The target is tumor necrosis factor ligand superfamily member 4, better known as OX40 ligand, a costimulatory signal for T cells.

Target sequence: MVPHQYPRIQSIRVQFTEYKKEKGFILTSQKEDEMMKVQNNSIVINCDGFYLISLKGYFSQNISISLHYQEHEEPLFELKKVRSVNSLMVASLTYKDKVYLNVTTDNTSPDDFYVNGGELILIHQNPGEYCVP

The binder is an antibody Fv, starting from: VH: EVQLQQSGPELVKPGASVKISCKASGYDFLNYFINWVKQSHGKSLEWIGNIHPYYIYISYNQKFKGKATLTVDKSSTTAYMELRSLTSEDSAVYYCTRGAMRYRILDYWGQGTTLTVSS VL: DIVMTQSHKFMSTSVGDRVSITCKASQDVDDFLAWYQQKPGQSPKLLIYSASNRFTGVPDRFTGSGSGTDFTFTISSVQAEDLAVYYCQQSFRLPYTFGGGTKLEIK

Folding the sequences together gives this model.
Amino acid sequence: MVPHQYPRIQSIRVQFTEYKKEKGFILTSQKEDEMMKVQNNSIVINCDGFYLISLKGYFSQNISISLHYQEHEEPLFELKKVRSVNSLMVASLTYKDKVYLNVTTDNTSPDDFYVNGGELILIHQNPGEYCVP
Amino acid sequence: EVQLQQSGPELVKPGASVKISCKASGYDFLNYFINWVKQSHGKSLEWIGNIHPYYIYISYNQKFKGKATLTVDKSSTTAYMELRSLTSEDSAVYYCTRGAMRYRILDYWGQGTTLTVSS
Amino acid sequence: DIVMTQSHKFMSTSVGDRVSITCKASQDVDDFLAWYQQKPGQSPKLLIYSASNRFTGVPDRFTGSGSGTDFTFTISSVQAEDLAVYYCQQSFRLPYTFGGGTKLEIK
């Protein structure tokens, strides 16, 4: 019998407060680990498994927002013309998968656009696989 | 020692349904996807879909939605694929294969189940 | 759907020869590319994953290379037991798709 040796449940909390015309929301992380990190405005996955994904935010204007990862052509999640998001979803991710947001806004006031409480949280579930940094 | 043992050949009439089994052994069944693949005679392989036995997380190739239904029985470490409303186009060899999340690979394959749909 | 194309359906070779089989993806699949061997009357067997990594127990004569859209599978010195159909497969995006296969014949 192999001893059960898992790291603690790992998560990343990504905040977004800045919008850039050609990049959408700029993702920043307060704390990264070997399992997940932000690169090129995407969350890069280094450990296989199922992930709980939480997306929250309040927006100064109507936006359309979608959550993507490489395995699916269609978004995992999409809302059109909303002022807020508070959603939870599940995805199966593998090494080198990237998770990212697409956003479109009304083009009437791009300079005054801001987001309040924008966060994207990924929580790795431990299905028995190991993690390779 | 990883083994996927499939049920035997099936000869069925058009319009019927069939349920193919895939008994897994030699590994922790709950940690890996089971994928299903169709191989028509003299043709390439087609991915039908997969199922994760622990989370019951299921994905289908759109071509097989409504045709195939994937299930598992955790206690017997067995995966099942039901094919309904059979036609001659469904005559093929069907494989189950173990899917590792790591690099999304199909590493071990069952021996195949030959399905013949004949009037 | 990502179309995987193997341009040669058949290839004929002799024991000891070097042979290369190509596979082209209709769009970028990074290195999410596997190669399978299917001998007559048998199920497929995984040989190469992530474009270039040999699966456990696979002989050194089998190699893979490429990334993006263009991939090559090479047998450095063909042996009689290498008579098989070889398939490429992408797992970058659902549905997973296979090439049409290349049958290697040995004279």

The site takes in the target's loop from Gln70 to Glu73, the stretch from Ser92 to Asp97, the strand residue Phe50, and loop residues such as Asn46, Asp48, Asn126 and Glu129. Antibody residues carry H: or L: for the heavy or light chain, and target residues have no prefix. Numbering runs sequentially along each chain and follows no antibody scheme. Every structure and binding outcome described here is computed, and none is measured. Each trial modifies the baseline, the best design so far, which at first is an Fv that the prediction cannot place reliably on the target.

The first trial is L:Phe92Ser in CDR-L3, where the phenylalanine has no contacts we can trust. Computed binding goes down. The serine variant has no dependable placement either, so the contacts cannot explain the difference, and the phenylalanine stays.

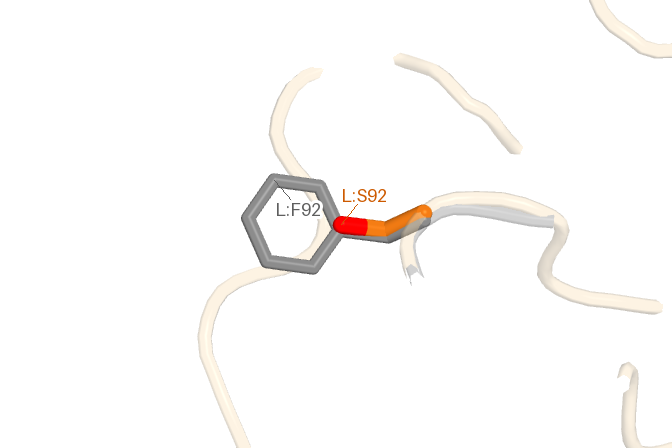
L:Phe92Ser with the old binder laid onto the new pose and no target residue near enough to draw; close-ups show the old side chain in gray, the new in orange and target residues in blue. Here and below, any dashes link polar atoms that lie close in one sampled model; the text goes by what most predictions agree on, which may be fewer bonds.

H:Gly99Lys puts a long, positive side chain in CDR-H3, replacing a glycine with no assignable contacts. The modelled interaction gets stronger, and this becomes the baseline. The Fv now settles into a credible pose, with the lysine just brushing Glu71. So light a touch is a thin explanation, but Asp48 is also nearby, and a positive charge plausibly suits this acidic neighborhood.

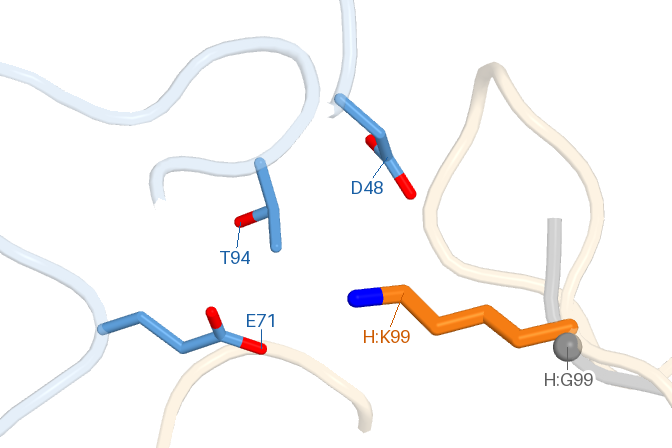
H:Gly99Lys near Asp48, Glu71 and Thr94, with the old binder laid onto the new pose.

Next comes L:Phe92Asn. In the baseline, the phenylalanine lies against Gln70 and also forms a backbone hydrogen bond to it. The variant comes out behind in the prediction, and its pose is uncertain. Asparagine could make the same backbone bond, so the missing ring is the likelier cause. That also fits the serine result: both small polar replacements fare worse than the aromatic.

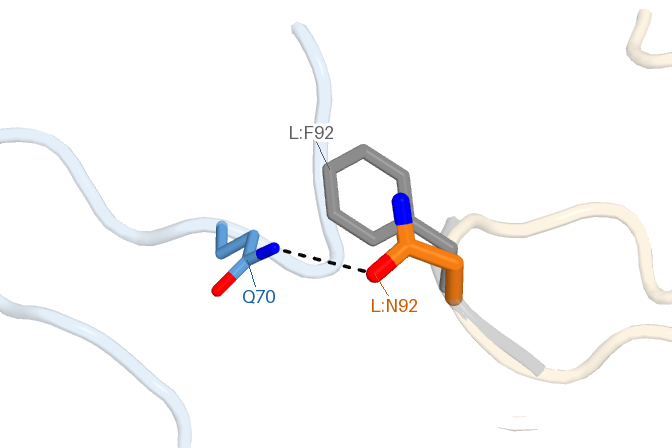
L:Phe92Asn beside Gln70.

H:Tyr55Phe/L:Leu94Lys alters two loops. H:Tyr55 in CDR-H2 rests on Phe50, while L:Leu94 in CDR-L3 leans on His72 and hydrogen bonds to Glu71, backbone to backbone. Predicted affinity decreases, and the Fv loses its defined position. Trading a branched hydrophobe for a flexible, charged chain is the bigger chemical change, but this trial cannot separate it from the loss of the tyrosine hydroxyl.

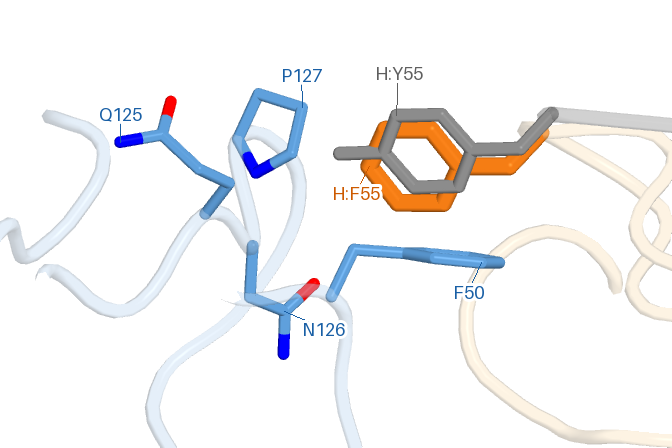
H:Tyr55Phe near Phe50, Gln125, Asn126 and Pro127.

L:Leu94Arg changes that same leucine alone, at its contact with Glu71 and His72. Computed binding goes down sharply, with no trustworthy pose left. A positive charge might seem attractive beside a glutamate, but the leucine's hydrogen bond is a main-chain one, and its side chain lies on the histidine. The position seems to want compact nonpolar packing, which would fit the lysine variant too.

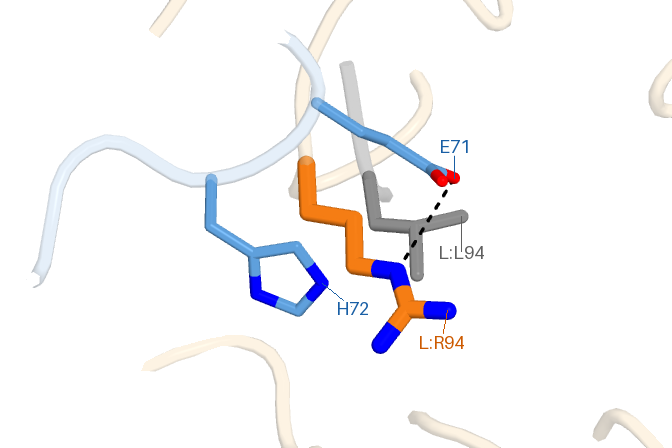
L:Leu94Arg beside Glu71 and His72.

With H:Lys99Ile, the lysine that grazes Glu71 gives way to a branched hydrophobe. The mutation is predicted to impair binding severely, and the complex is no longer well defined. Simply having more bulk than glycine is not enough here. The lysine's charge and reach probably matter more than its light contact suggests.

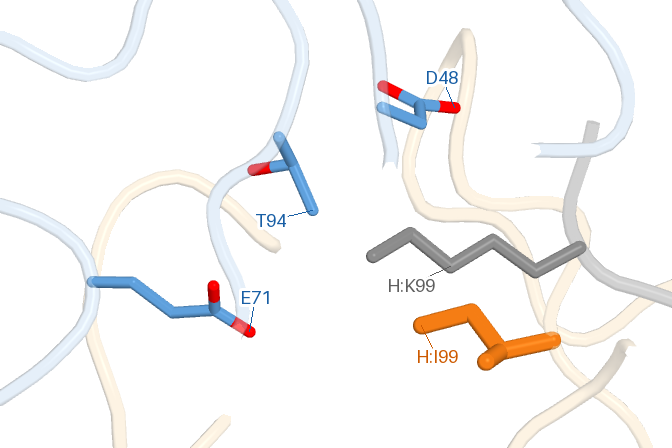
H:Lys99Ile among Asp48, Glu71 and Thr94.

H:Arg104Val/L:Tyr96Arg removes an arginine from CDR-H3 and adds one to CDR-L3. H:Arg104 hydrogen bonds to Gln70 and Thr94 and packs against Glu71 and Thr94, while L:Tyr96 hydrogen bonds to Glu71. The pair comes out far behind in the prediction, without a reliable placement. Valine cannot make the arginine's side-chain hydrogen bonds, and the new arginine may not fit where the tyrosine did. Either could account for the loss.

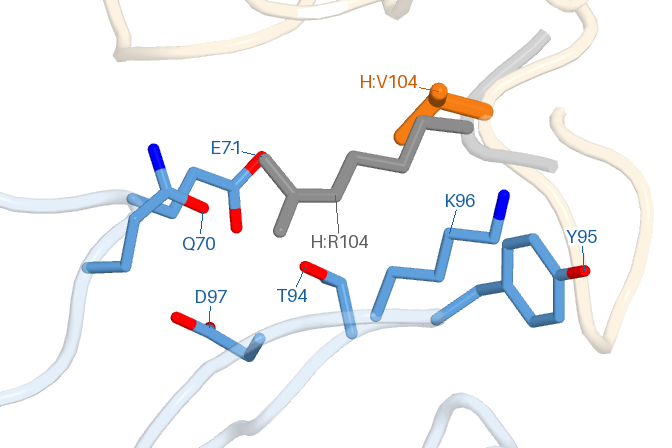
H:Arg104Val near Gln70, Glu71 and Thr94 to Asp97, with the variant laid onto the earlier design's pose.

H:Tyr103His swaps the CDR-H3 ring that lies on Tyr95 for a smaller, more polar one. Predicted affinity is essentially unchanged, and the baseline stays as it is. The histidine also lies on Tyr95, and elsewhere H:Asn31 comes to rest on Glu129. This contact apparently accepts another flat ring and does not depend on the tyrosine hydroxyl.

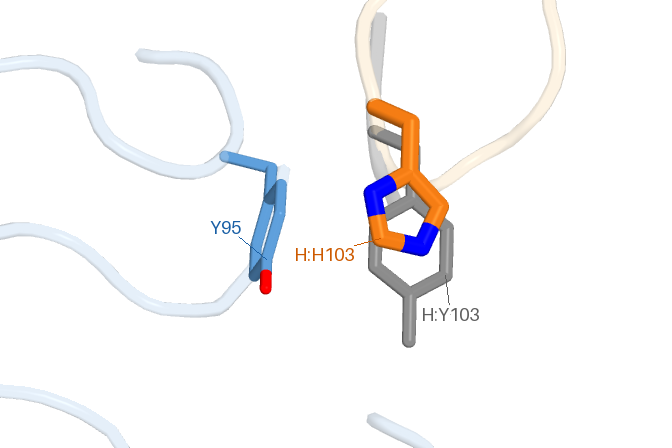
H:Tyr103His against Tyr95.

In H:Asn31Met/H:Lys99Asn, the CDR-H1 asparagine has no persistent contact in the baseline, and the lysine is the one that brushes Glu71. The modelled interaction gets weaker, although a pose survives. The methionine only skims Asn126 and Glu129, and H:Asn99 makes no lasting contact. Losing the positive charge is a reasonable suspect, given the isoleucine result, but the methionine may share the blame.

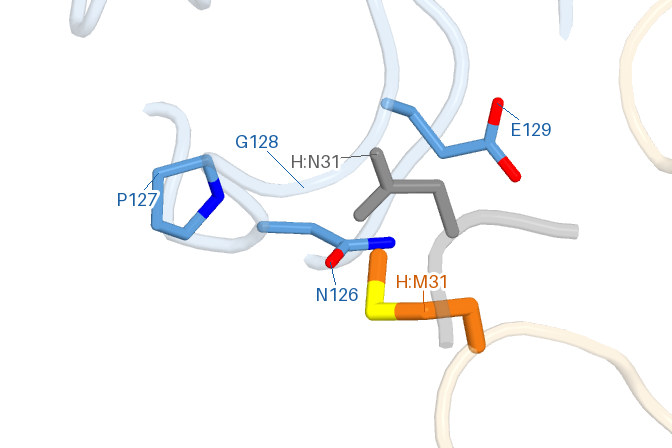
H:Asn31Met beside the loop from Asn126 to Glu129.

H:Lys99Ser/H:Tyr103Met changes both the lysine near Glu71 and the ring on Tyr95. Predicted affinity decreases steeply, and the Fv cannot be placed with confidence. Serine has neither the length nor the charge of lysine, in keeping with the other substitutions there. Since the two mutations come together, we cannot tell whether methionine alone would be tolerated against Tyr95.

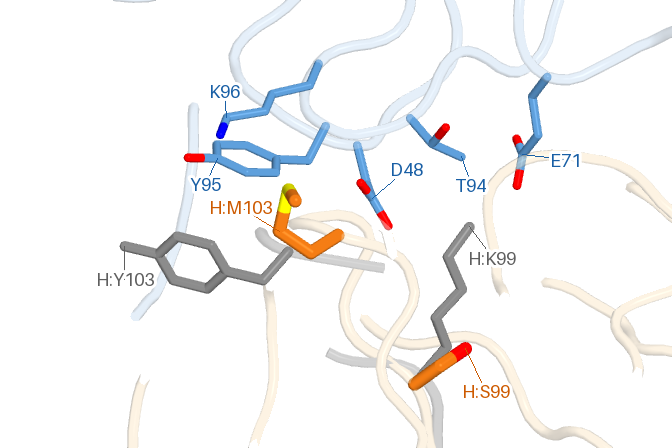
H:Lys99Ser/H:Tyr103Met near Asp48, Glu71, Thr94, Tyr95 and Lys96, with the variant laid onto the earlier design's pose.

The next trial is H:Phe33His/L:Arg93Tyr. H:Phe33 in CDR-H1 packs against Phe50, and L:Arg93 in CDR-L3 lies along Glu71 and Glu73. Computed binding goes down a long way, and the pose becomes doubtful. One mutation makes a hydrophobic contact more polar, and the other removes a positive charge from beside the glutamates. Both are plausible costs, and neither is isolated.

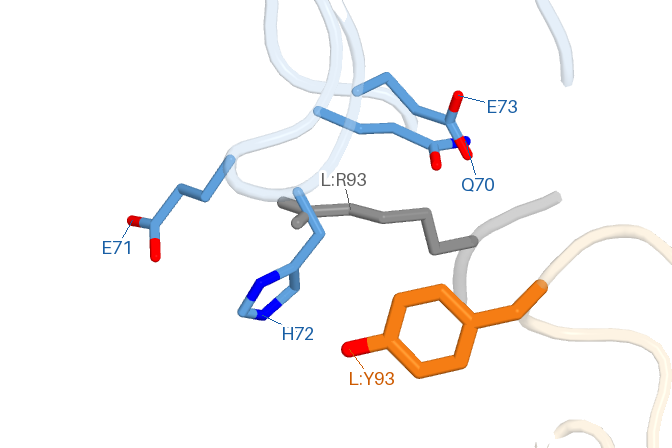
L:Arg93Tyr beside Gln70, Glu71, His72 and Glu73.

L:Val29Ile/L:Phe32Leu makes two hydrophobic exchanges in CDR-L1. The valine has no regular contact with the target, and the phenylalanine sits against Lys96. The modelled interaction gets much stronger, and both mutations enter the baseline. L:Leu32 now packs on Tyr95 as well as Lys96, while L:Ile29 stays off the target and L:Arg93 loses touch with Glu73. Leucine may fit this surface better than a rigid ring, and isoleucine may support the loop from within. The contact changes are modest for so large a gain, and the credit belongs to the pair.

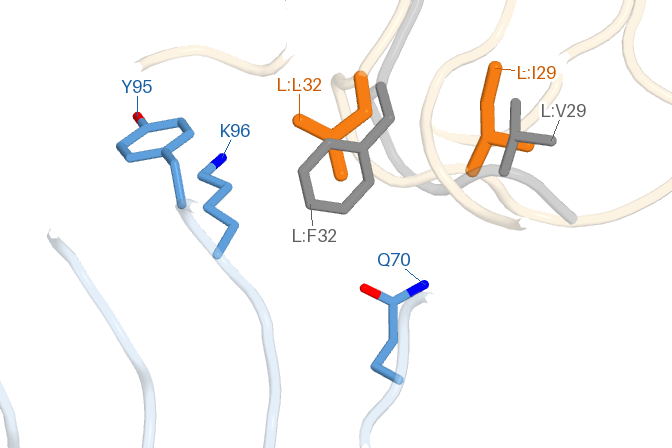
L:Val29Ile/L:Phe32Leu near Gln70, Tyr95 and Lys96.

In H:Asn31Lys/H:Ser59Gly, both original residues are marginal: the asparagine now grazes Glu129, and the CDR-H2 serine grazes His72. The pair is predicted to improve binding and is carried forward. H:Lys31 packs against Glu129 and forms a salt bridge with it, H:Gly59 makes no steady contact, and L:Arg93 returns to Glu73. The salt bridge is the natural explanation, since lysine offers a charge that asparagine and methionine lack, though the glycine may contribute.

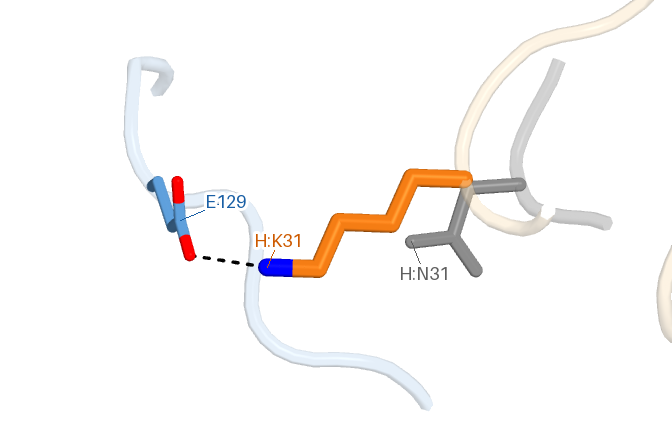
H:Asn31Lys beside Glu129.

L:Asp30Asn neutralizes a CDR-L1 aspartate that only just reaches Lys96. The variant falls far behind in the prediction and has no dependable pose. The two side chains are nearly the same shape, which points to charge. The aspartate may attract Lys96 without close contact, or help organize its own loop; the faint contact alone does not explain so large an effect.

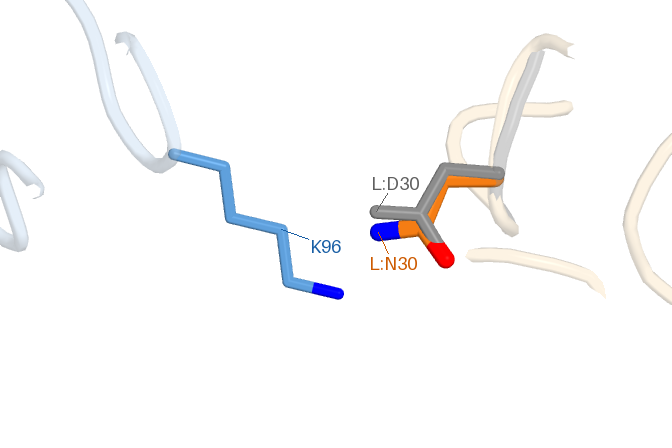
L:Asp30Asn near Lys96, with the variant laid onto the earlier design's pose.

H:Arg104Lys/L:Asp31Tyr changes two charged residues. In this baseline, H:Arg104 hydrogen bonds to Gln70 and to the backbone of Tyr95 and Lys96, and packs on Glu71. L:Asp31 forms a salt bridge with Lys96. Predicted affinity decreases greatly, and the placement is again unreliable. Lysine keeps the charge but lacks arginine's planar spread of hydrogen-bond donors, while tyrosine cannot form the salt bridge. Either loss, or both, could be responsible.

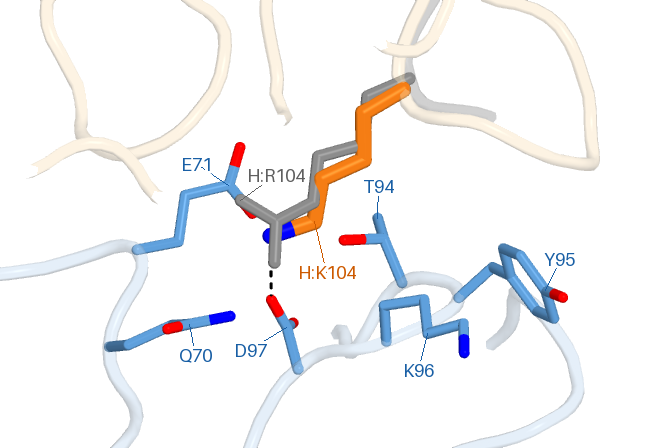
H:Arg104Lys among Gln70, Glu71 and Thr94 to Asp97.

H:Tyr55Pro/H:Tyr103Trp replaces the tyrosines resting on Phe50 and Tyr95, respectively. Computed binding stays about level, and neither mutation is kept. Proline and tryptophan each retain the old partner. H:Arg102 gains a hydrogen bond to the backbone of Asn46 and H:Arg104 packs on Thr94, while H:Phe33 leaves Phe50 and L:Arg93 leaves Glu73. Gains and losses may cancel. The tolerance for proline suggests that the H:Tyr55 hydroxyl is dispensable, making L:Leu94Lys the likelier culprit in the earlier pair.

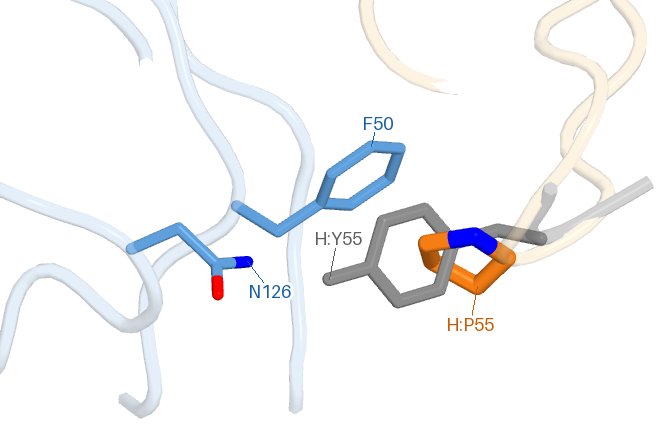
H:Tyr55Pro near Phe50 and Asn126.

The best design overall carries H:Asn31Lys/H:Ser59Gly/H:Gly99Lys and L:Val29Ile/L:Phe32Leu. It comes out far ahead of the starting Fv in the prediction, though confidence in its interface is only moderate.

Final sequence: VH: EVQLQQSGPELVKPGASVKISCKASGYDFLKYFINWVKQSHGKSLEWIGNIHPYYIYIGYNQKFKGKATLTVDKSSTTAYMELRSLTSEDSAVYYCTRKAMRYRILDYWGQGTTLTVSS VL: DIVMTQSHKFMSTSVGDRVSITCKASQDIDDLLAWYQQKPGQSPKLLIYSASNRFTGVPDRFTGSGSGTDFTFTISSVQAEDLAVYYCQQSFRLPYTFGGGTKLEIK

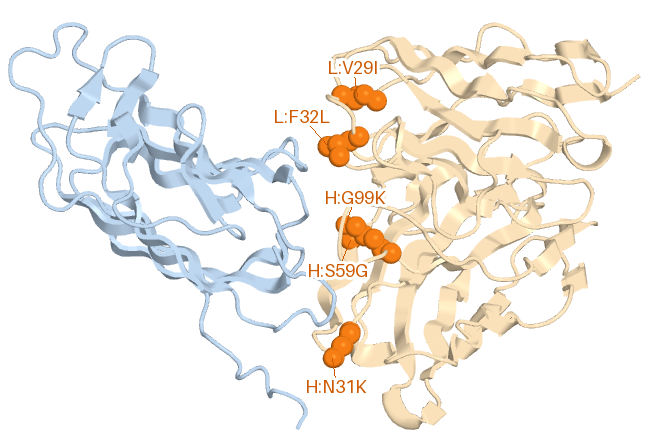
The whole final complex, with the target in pale blue, the binder in pale orange and side chains that differ from the start as orange spheres.

The predictions favor a binder that surrounds the Gln70 to Glu73 loop with both CDR3 loops. Glu71 is central: in the final model it forms a salt bridge with H:Lys99 and hydrogen bonds with L:Tyr96 and the L:Leu94 backbone. H:Arg104 links Gln70 to the backbone of Tyr95 and Lys96, and L:Arg93 lies along Glu71 and Glu73. Alongside these polar contacts, the models prefer phenylalanine at L:92 against Gln70 and leucine at L:94 against His72.

Further out, the favored charges match their local partners, with lysine at H:31 for Glu129 and aspartates at L:30 and L:31 near Lys96. Phe50 takes a largely aromatic cluster of H:Phe33, H:His52, H:Tyr55 and H:Tyr57, with some latitude at H:55. Tyr95 is met by H:Arg102, which also hydrogen bonds to Asn46, and by a ring at H:103, where tyrosine, histidine and tryptophan all appear acceptable. In CDR-L1, isoleucine at L:29 and leucine at L:32 are favored together.

The clearest things to avoid, by these predictions, are an uncharged residue at H:99, neutralizing L:Asp30, a small polar residue at L:92 and a long positive side chain at L:94. H:Arg104, H:Phe33, L:Asp31, L:Arg93 and L:Tyr96 also look worth preserving, though each was changed only alongside another mutation.